Biochemist: Which surface of the target, a Streptomyces acyl carrier protein, does this nanobody cover?

Structural biologist: A largely hydrophobic patch of helices and adjoining loops, with polar and charged residues around it. The structures and all effects on binding are computed, not measured.

Biochemist: The target sequence is: MADHDFAELAEKIAAVTSLPVSRLTPETNISDLALDSMTTVELVVDLQEDYDILLSRKDFDQVKTLGDLAGLIYSRLSSGSDK

The starting nanobody is: QVQLQESGGGLVQAGGSLRLSCAASGNDVLIIDMGWYRQAPGKERELVASITIFGGINYADSVKGRFTISRDNAKNTVYLQMNSLKPEDTAVYYCAALALLYSPRTGRTIGANTYWGQGTQVTVSS

Co-folded model of the target and the binder:
């Protein structure tokens, strides 16, 4: 269940970034992906649309790895109890 | 909607250092990217350094190893430490921010826009 949600996130990131999904693990530091500005915009917009959530500046304070990002998304989905 | 407040420019001898800072403020926005561009007289504005909300950094080749960009997401503030300055670095330096705009009525993303500061002069004398 939790494993499925990270795999879904990783696929979305791979699609936006054109990176191989094998490079995307919960331990992956997001800054190491070297995303440019437009890719970062696309990723944030896609995540908000696909998960039906709104992300704010405060949300990104604690996000360093892809696992942190997944945990953030999960905290929003768990509050709603569905997707 | 986004206002950028720059500081730190000035006159310095070649080999010297300067530190620029830029604070962004605005309601109903998410700042995705902040950075510094520069424009010398008669030249096009060019990227110097940028940093995304995730910490992804891009430098112009001409400044790699000499300039360091950093960002404080809690303060929406970006810094540029400029070391080993050369006369070729002389330009007006502009802070820029790429922001997602949200509707205050619905909370949905309504667009993205780039906002610019007023610029700060950096002059490097030989």
């Amino acid at each position: 269940m939790a494993d499925h949600d990270f795999a879904e996130l990783a696929e979305k990131i791979a699609a936006v970034t054109s990176l191989p999904v094998s490079r995307l693990t919960p331990e992956t530091n997001i800054s190491d992906l070297a995303l440019d500005s437009m890719t970062t915009v696309e990723l944030v917009v896609d995540l908000q649309e696909d998960y039906d959530i709104l992300l704010s500046r405060k949300d990104f304070d604690q996000v360093k790895t892809l696992g942190d990002l997944a945990g953030l998304i999960y905290s929003r989905l768990s509050s709603g109890s569905d997707k | 909607q986004v206002q950028l407040q720059e500081s730190g420019g000035g006159l310095v001898q070649a080999g010297g250092s300067l530190r620029l800072s830029c604070a962004a403020s605005g309601n109903d926005v998410l700042i995705i990217d902040m950075g510094w561009y520069r424009q010398a007289p008669g030249k096009e504005r060019e990227l110097v350094a940028s940093i995304t909300i995730f910490g992804g950094i891009n430098y112009a080749d001409s400044v790699k190893g000499r300039f360091t960009i950093s960002r404080d997401n809690a303060k929406n503030t970006v810094y540029l430490q400029m070391n080993s300055l050369k006369p070729e670095d002389t330009a007006v330096y502009y802070c820029a921010a790429l922001a997602l705009l949200y509707s205050p009525r619905t909370g949905r993303t309504i667009g993205a826009n780039t906002y610019w500061g007023q610029g700060t002069q950096v002059t490097v004398s030989s």

Numbering runs sequentially along each chain, without an antibody scheme. The opening step changes the binder's isoleucine 32 to arginine in CDR1 and threonine 52 to valine in CDR2. What happens?

Structural biologist: Ile32 rests on the target's Thr40, Val41 and Val44, and Thr52 on Thr40. Predicted affinity is far lower, and no reliable pose emerges. A charge on that hydrophobic helix face is plausibly costly, but either replacement could be responsible.

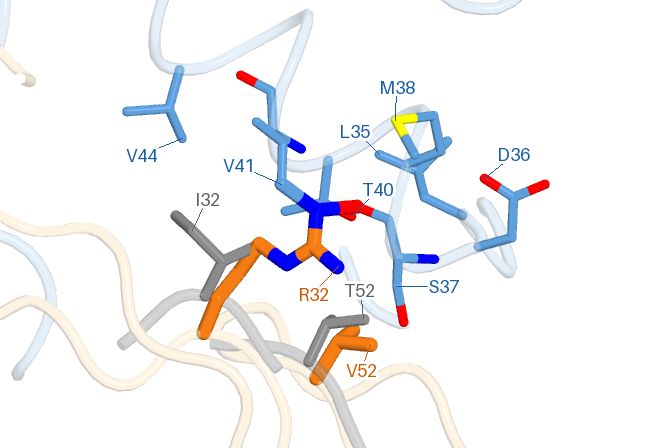
Isoleucine 32 to arginine and threonine 52 to valine, with old side chains gray, new ones orange and target residues, including Thr40, Val41 and Val44, blue. Only one of the repeated predictions is pictured each time, with dashes for its possible hydrogen bonds; the text counts only contacts that most of the models share.

Biochemist: What about glycine 56 to serine, in CDR2?

Structural biologist: The glycine has no steady contact with the target. This design scores above the start and becomes the running best. Serine hydrogen-bonds to the backbone of the target's Ser31, probably giving the loop an extra anchor.

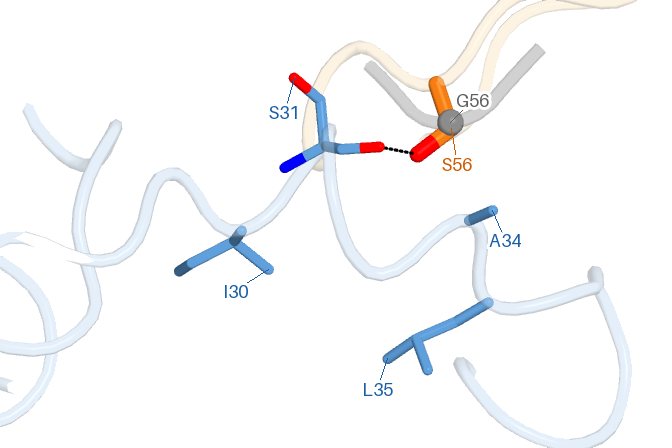
Glycine 56 to serine, near the target's Ile30, Ser31, Ala34 and Leu35.

Biochemist: Next come threonine 109 to tyrosine and isoleucine 110 to valine, in CDR3.

Structural biologist: Thr109 grazes the target's Val45 and Gln48, while Ile110 has no lasting contact. The pair is superior by the score, and both are carried forward. Tyr109 lies against the target's Leu54 and Leu55 and makes a backbone hydrogen bond to Gln48; Val110 just brushes Val45. The binder's Arg108 gains contacts with Gln48 and Glu49, while its Tyr102 releases Gln48. Covering the leucines with a ring may help, though neither replacement is tested alone.

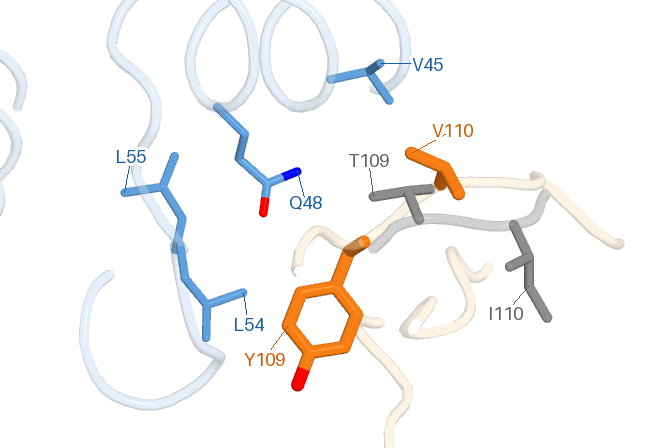
Threonine 109 to tyrosine and isoleucine 110 to valine, with the old binder laid onto the new pose beside the target's Val45, Gln48, Leu54 and Leu55.

Biochemist: And serine 56 to isoleucine?

Structural biologist: Ser56 holds the hydrogen bond to the target's Ser31 backbone. Predicted affinity is lower with isoleucine. It touches the target's Ser31, Ala34 and Leu35, but that packing apparently cannot make up for the missing hydroxyl.

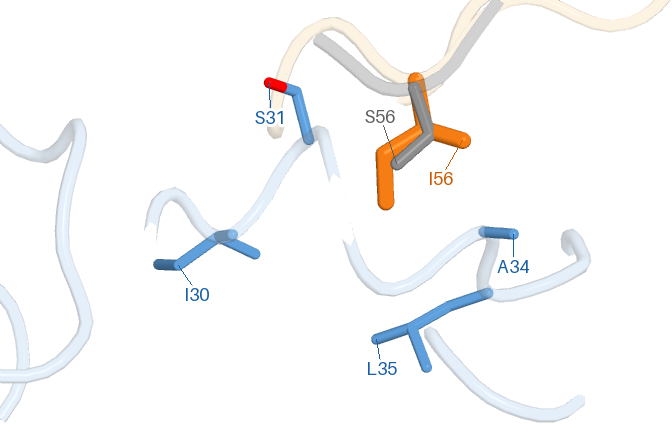
Serine 56 to isoleucine, beside the target's Ser31, Ala34 and Leu35.

Biochemist: How do threonine 52 to arginine and isoleucine 53 to valine fare in CDR2?

Structural biologist: In the running best, Thr52 lightly touches the target's Leu35 and Thr40, and Ile53 sits on Phe60. The variant scores far below it. Arg52 hydrogen-bonds to the target's Ser37 and Val53 still reaches Phe60, but the binder's Ile32 and Leu100 lose Val44 and Val45, respectively. The long arginine may unsettle the fit, although the valine could contribute.

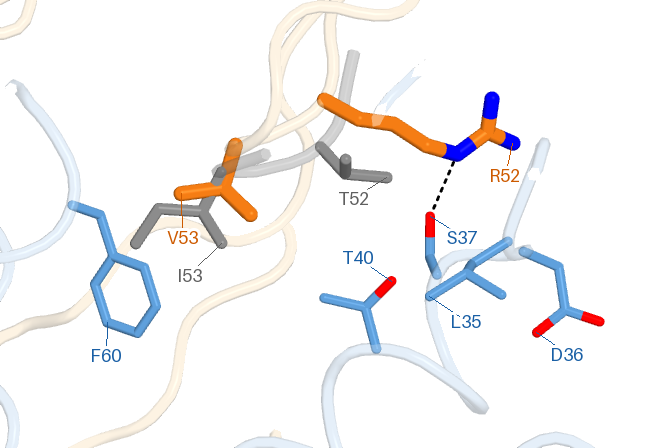
Threonine 52 to arginine and isoleucine 53 to valine, near the target's Leu35, Ser37, Thr40 and Phe60.

Biochemist: Take threonine 52 to valine with arginine 108 to lysine.

Structural biologist: Thr52 has those same light contacts. Arg108 forms a salt bridge with the target's Asp52, lies against Gln48 and Glu49, and hydrogen-bonds to the Gln48 backbone. By the score, this pair is greatly inferior. Val52 meets the target's Ser37 and Thr40. Lys108 keeps only the salt bridge, and the binder's Tyr109 loses Leu54 and its bond to Gln48. Arginine's broad guanidinium may offer more than charge, but this step cannot separate the two replacements.

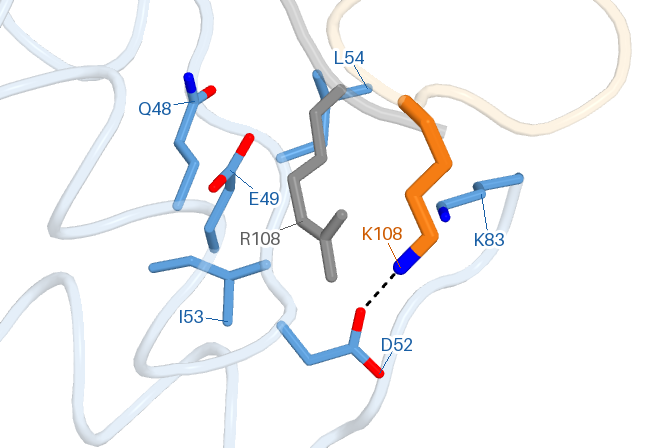
Arginine 108 to lysine, near the target's Gln48, Glu49 and Asp52.

Biochemist: What does serine 56 to glycine do?

Structural biologist: It removes the side chain bonded to the target's Ser31 backbone, and predicted affinity is lower. Glycine only skims Ser31. Since serine outscores both a smaller and a larger residue, its hydrogen bond is the likely advantage.

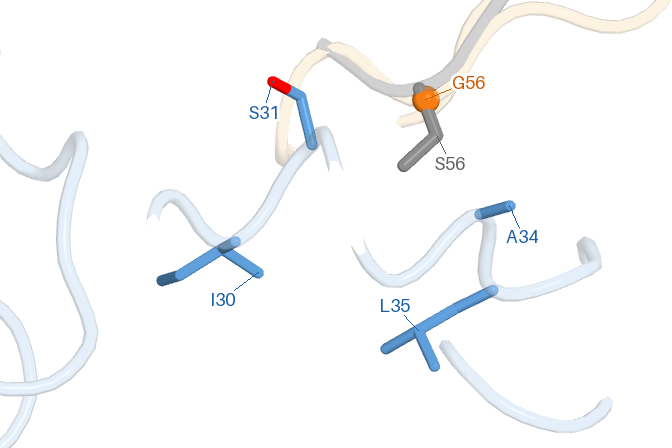
Serine 56 to glycine, beside the target's Ile30 and Ser31.

Biochemist: Over in CDR1, what about aspartate 33 to threonine?

Structural biologist: Asp33 touches the target's Ser37 and hydrogen-bonds to it. Threonine scores above aspartate, giving a new running best. It makes the same contacts, so they don't explain the gain. A neutral side chain may be easier to bury beside a hydrophobic patch.

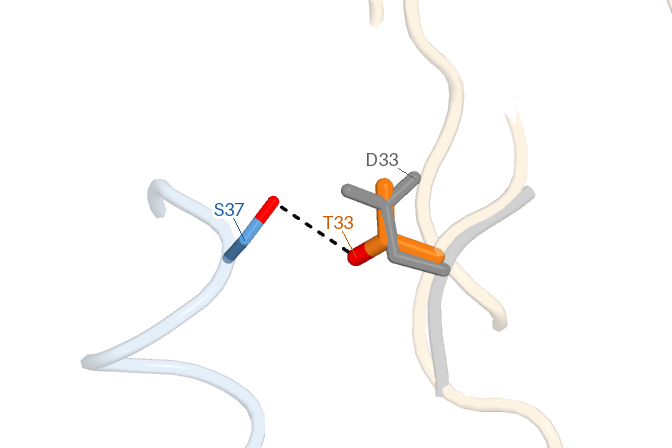
Aspartate 33 to threonine, beside the target's Ser37.

Biochemist: Then leucine 100 to phenylalanine, in CDR3?

Structural biologist: Leu100 covers the target's Val44 and Val45. Predicted affinity is much lower with phenylalanine. The ring reaches Val41 as well, but the binder's Ile32 loses Val44, Thr33 its packing against Ser37, and Tyr102 its contact with Leu54. The extra bulk seems to displace other side chains.

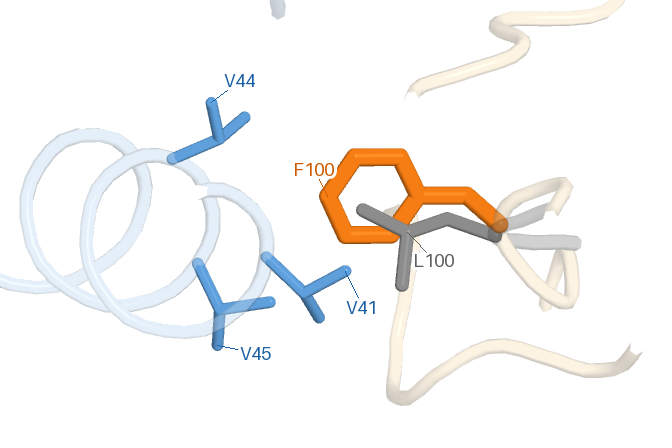
Leucine 100 to phenylalanine, against the target's Val41, Val44 and Val45.

Biochemist: How about isoleucine 32 to serine?

Structural biologist: Ile32 spans the target's Thr40, Val41 and Val44, and the serine variant scores far below the running best. Ser32 makes only glancing contact with the target's Ser37, Thr40 and Val41, and the binder's Thr33 loses its hydrogen bond. A small polar residue probably leaves this hydrophobic spot underfilled.

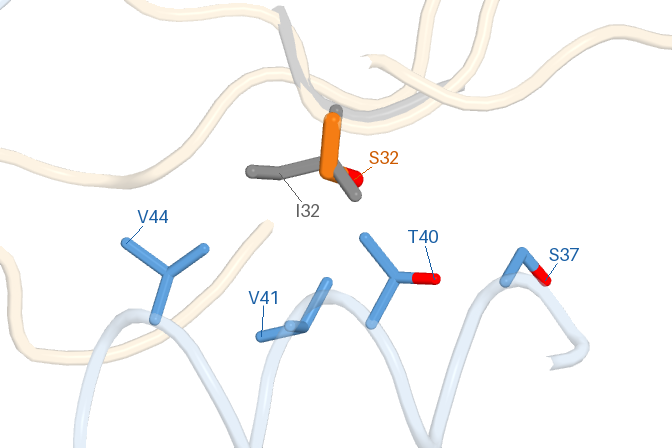
Isoleucine 32 to serine, facing the target's Ser37, Thr40, Val41 and Val44.

Biochemist: And phenylalanine 54 to arginine, in CDR2?

Structural biologist: Phe54 nestles among the target's Ile30, Thr40, Val44 and Phe60. Arginine is far inferior by the score. The prediction finds no dependable pose, presumably because a charged chain is a poor substitute for a ring in such nonpolar surroundings.

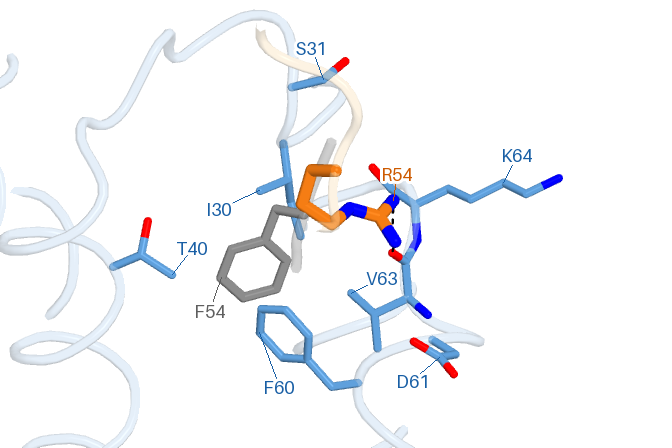
Phenylalanine 54 to arginine, near the target's Ile30, Thr40 and Phe60.

Biochemist: Suppose we take phenylalanine 54 to tryptophan and glycine 55 to asparagine.

Structural biologist: Phe54 occupies that same hollow, and Gly55 grazes the target's Ser31. Together, the replacements leave predicted affinity much lower. Trp54 keeps the target's Ile30, Thr40 and Phe60 and adds Leu35 and Leu43, but misses Val44. Asn55 still only brushes Ser31. The ring may be too large, or the loop may need glycine's flexibility.

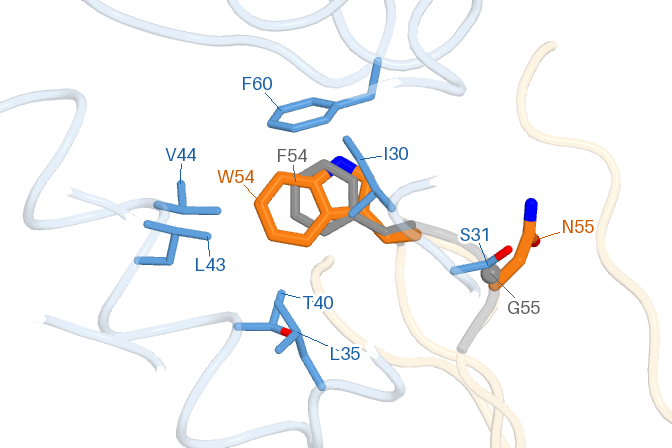
Phenylalanine 54 to tryptophan and glycine 55 to asparagine, near the target's Ile30, Ser31, Leu35, Leu43 and Phe60.

Biochemist: What follows from isoleucine 32 to phenylalanine?

Structural biologist: Again the contacts at stake are the target's Thr40, Val41 and Val44. The design scores far below the running best and has no trustworthy pose. With serine also faring badly, the site seems to need isoleucine's size and shape as well as its hydrophobicity.

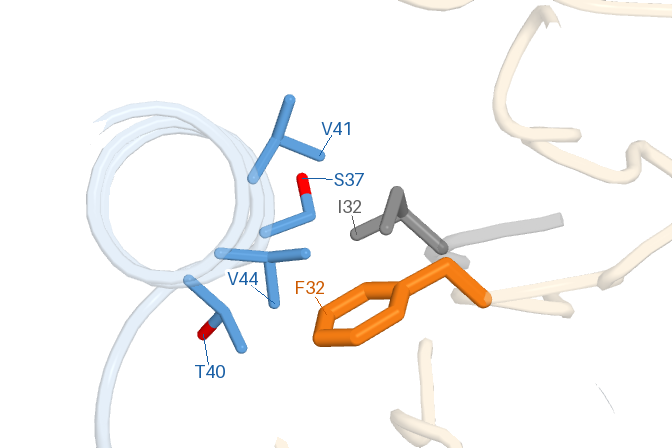
Isoleucine 32 to phenylalanine, near the target's Thr40, Val41 and Val44.

Biochemist: And threonine 52 to serine, alone?

Structural biologist: Thr52 has only faint contact with the target's Leu35 and Thr40. Predicted affinity is far lower with serine. Ser52 makes no steady contact, and the binder's Thr33 stops packing against Ser37, which hardly explains so large a drop. Every variant replacing Thr52 scores poorly, so its branching and hydroxyl together may support the loop's shape.

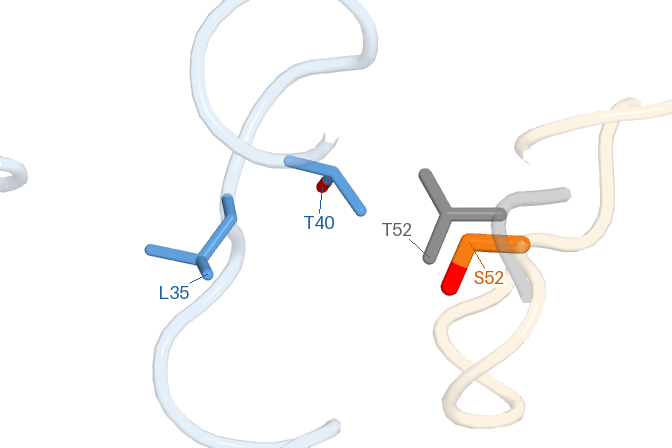
Threonine 52 to serine, near the target's Leu35 and Thr40.

Biochemist: What of tyrosine 102 to serine, in CDR3?

Structural biologist: Tyr102 leans on the target's Leu54. The serine design is inferior by the score. Ser102 has no stable contact, and the binder's Tyr109 also loses Leu54, suggesting that the two rings support each other there.

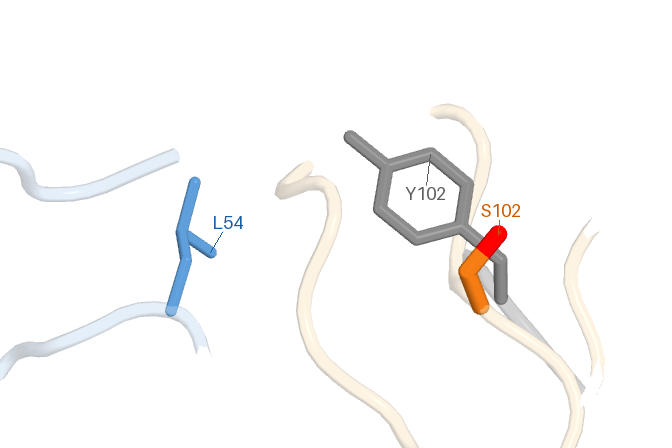
Tyrosine 102 to serine, near the target's Leu54.

Biochemist: And leucine 100 to tyrosine?

Structural biologist: Leu100 rests on the target's Val44 and Val45. Tyrosine scores far below it, and no convincing pose is found. As with phenylalanine, an aromatic ring is probably too bulky here.

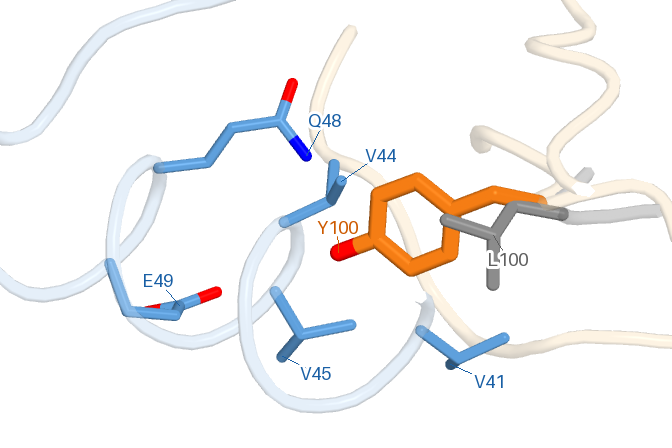
Leucine 100 to tyrosine, near the target's Val41, Val44 and Val45.

Biochemist: Which design comes out best overall?

Structural biologist: The one combining aspartate 33 to threonine, glycine 56 to serine, threonine 109 to tyrosine and isoleucine 110 to valine. Its predicted affinity is far higher than the start's, and its interface is modelled with confidence.

Its sequence is: QVQLQESGGGLVQAGGSLRLSCAASGNDVLIITMGWYRQAPGKERELVASITIFGSINYADSVKGRFTISRDNAKNTVYLQMNSLKPEDTAVYYCAALALLYSPRTGRYVGANTYWGQGTQVTVSS

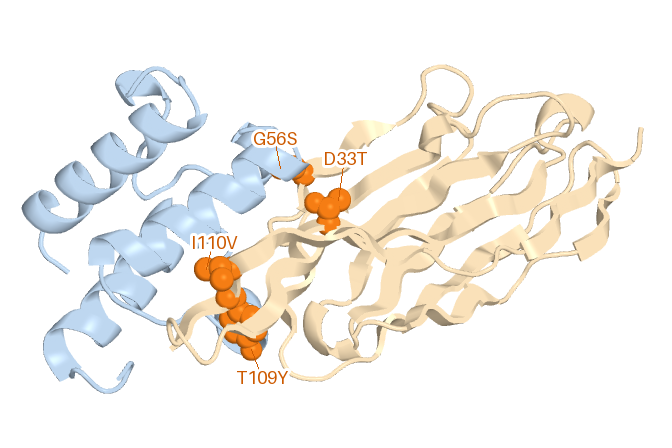
The whole final complex, with the target pale blue, the binder pale orange and side chains that differ from the start as orange spheres.

Biochemist: So what does this target want from a binder?

Structural biologist: The predictions favor a closely fitted hydrophobic center: the binder's Ile32 and Leu100 on the helix bearing Thr40, Val41, Val44 and Val45, and its Phe54 between that helix, Ile30 and Phe60. Around it, they favor small neutral hydroxyl residues, Thr33 for the target's Ser37 and Ser56 for its Ser31 backbone, with the binder's Thr52 retained. The best design also sets Tyr102 and Tyr109 against the target's Leu54 and keeps Arg108 by its Gln48, Glu49 and Asp52, though Tyr109 and Arg108 are never varied alone.

They disfavor charge in the center, aromatic rings at binder positions 32 and 100, and shrinking 32, 52 or 102 to serine. Reaching more target residues is no benefit in itself, since bulkier side chains here repeatedly add contacts yet lower predicted affinity.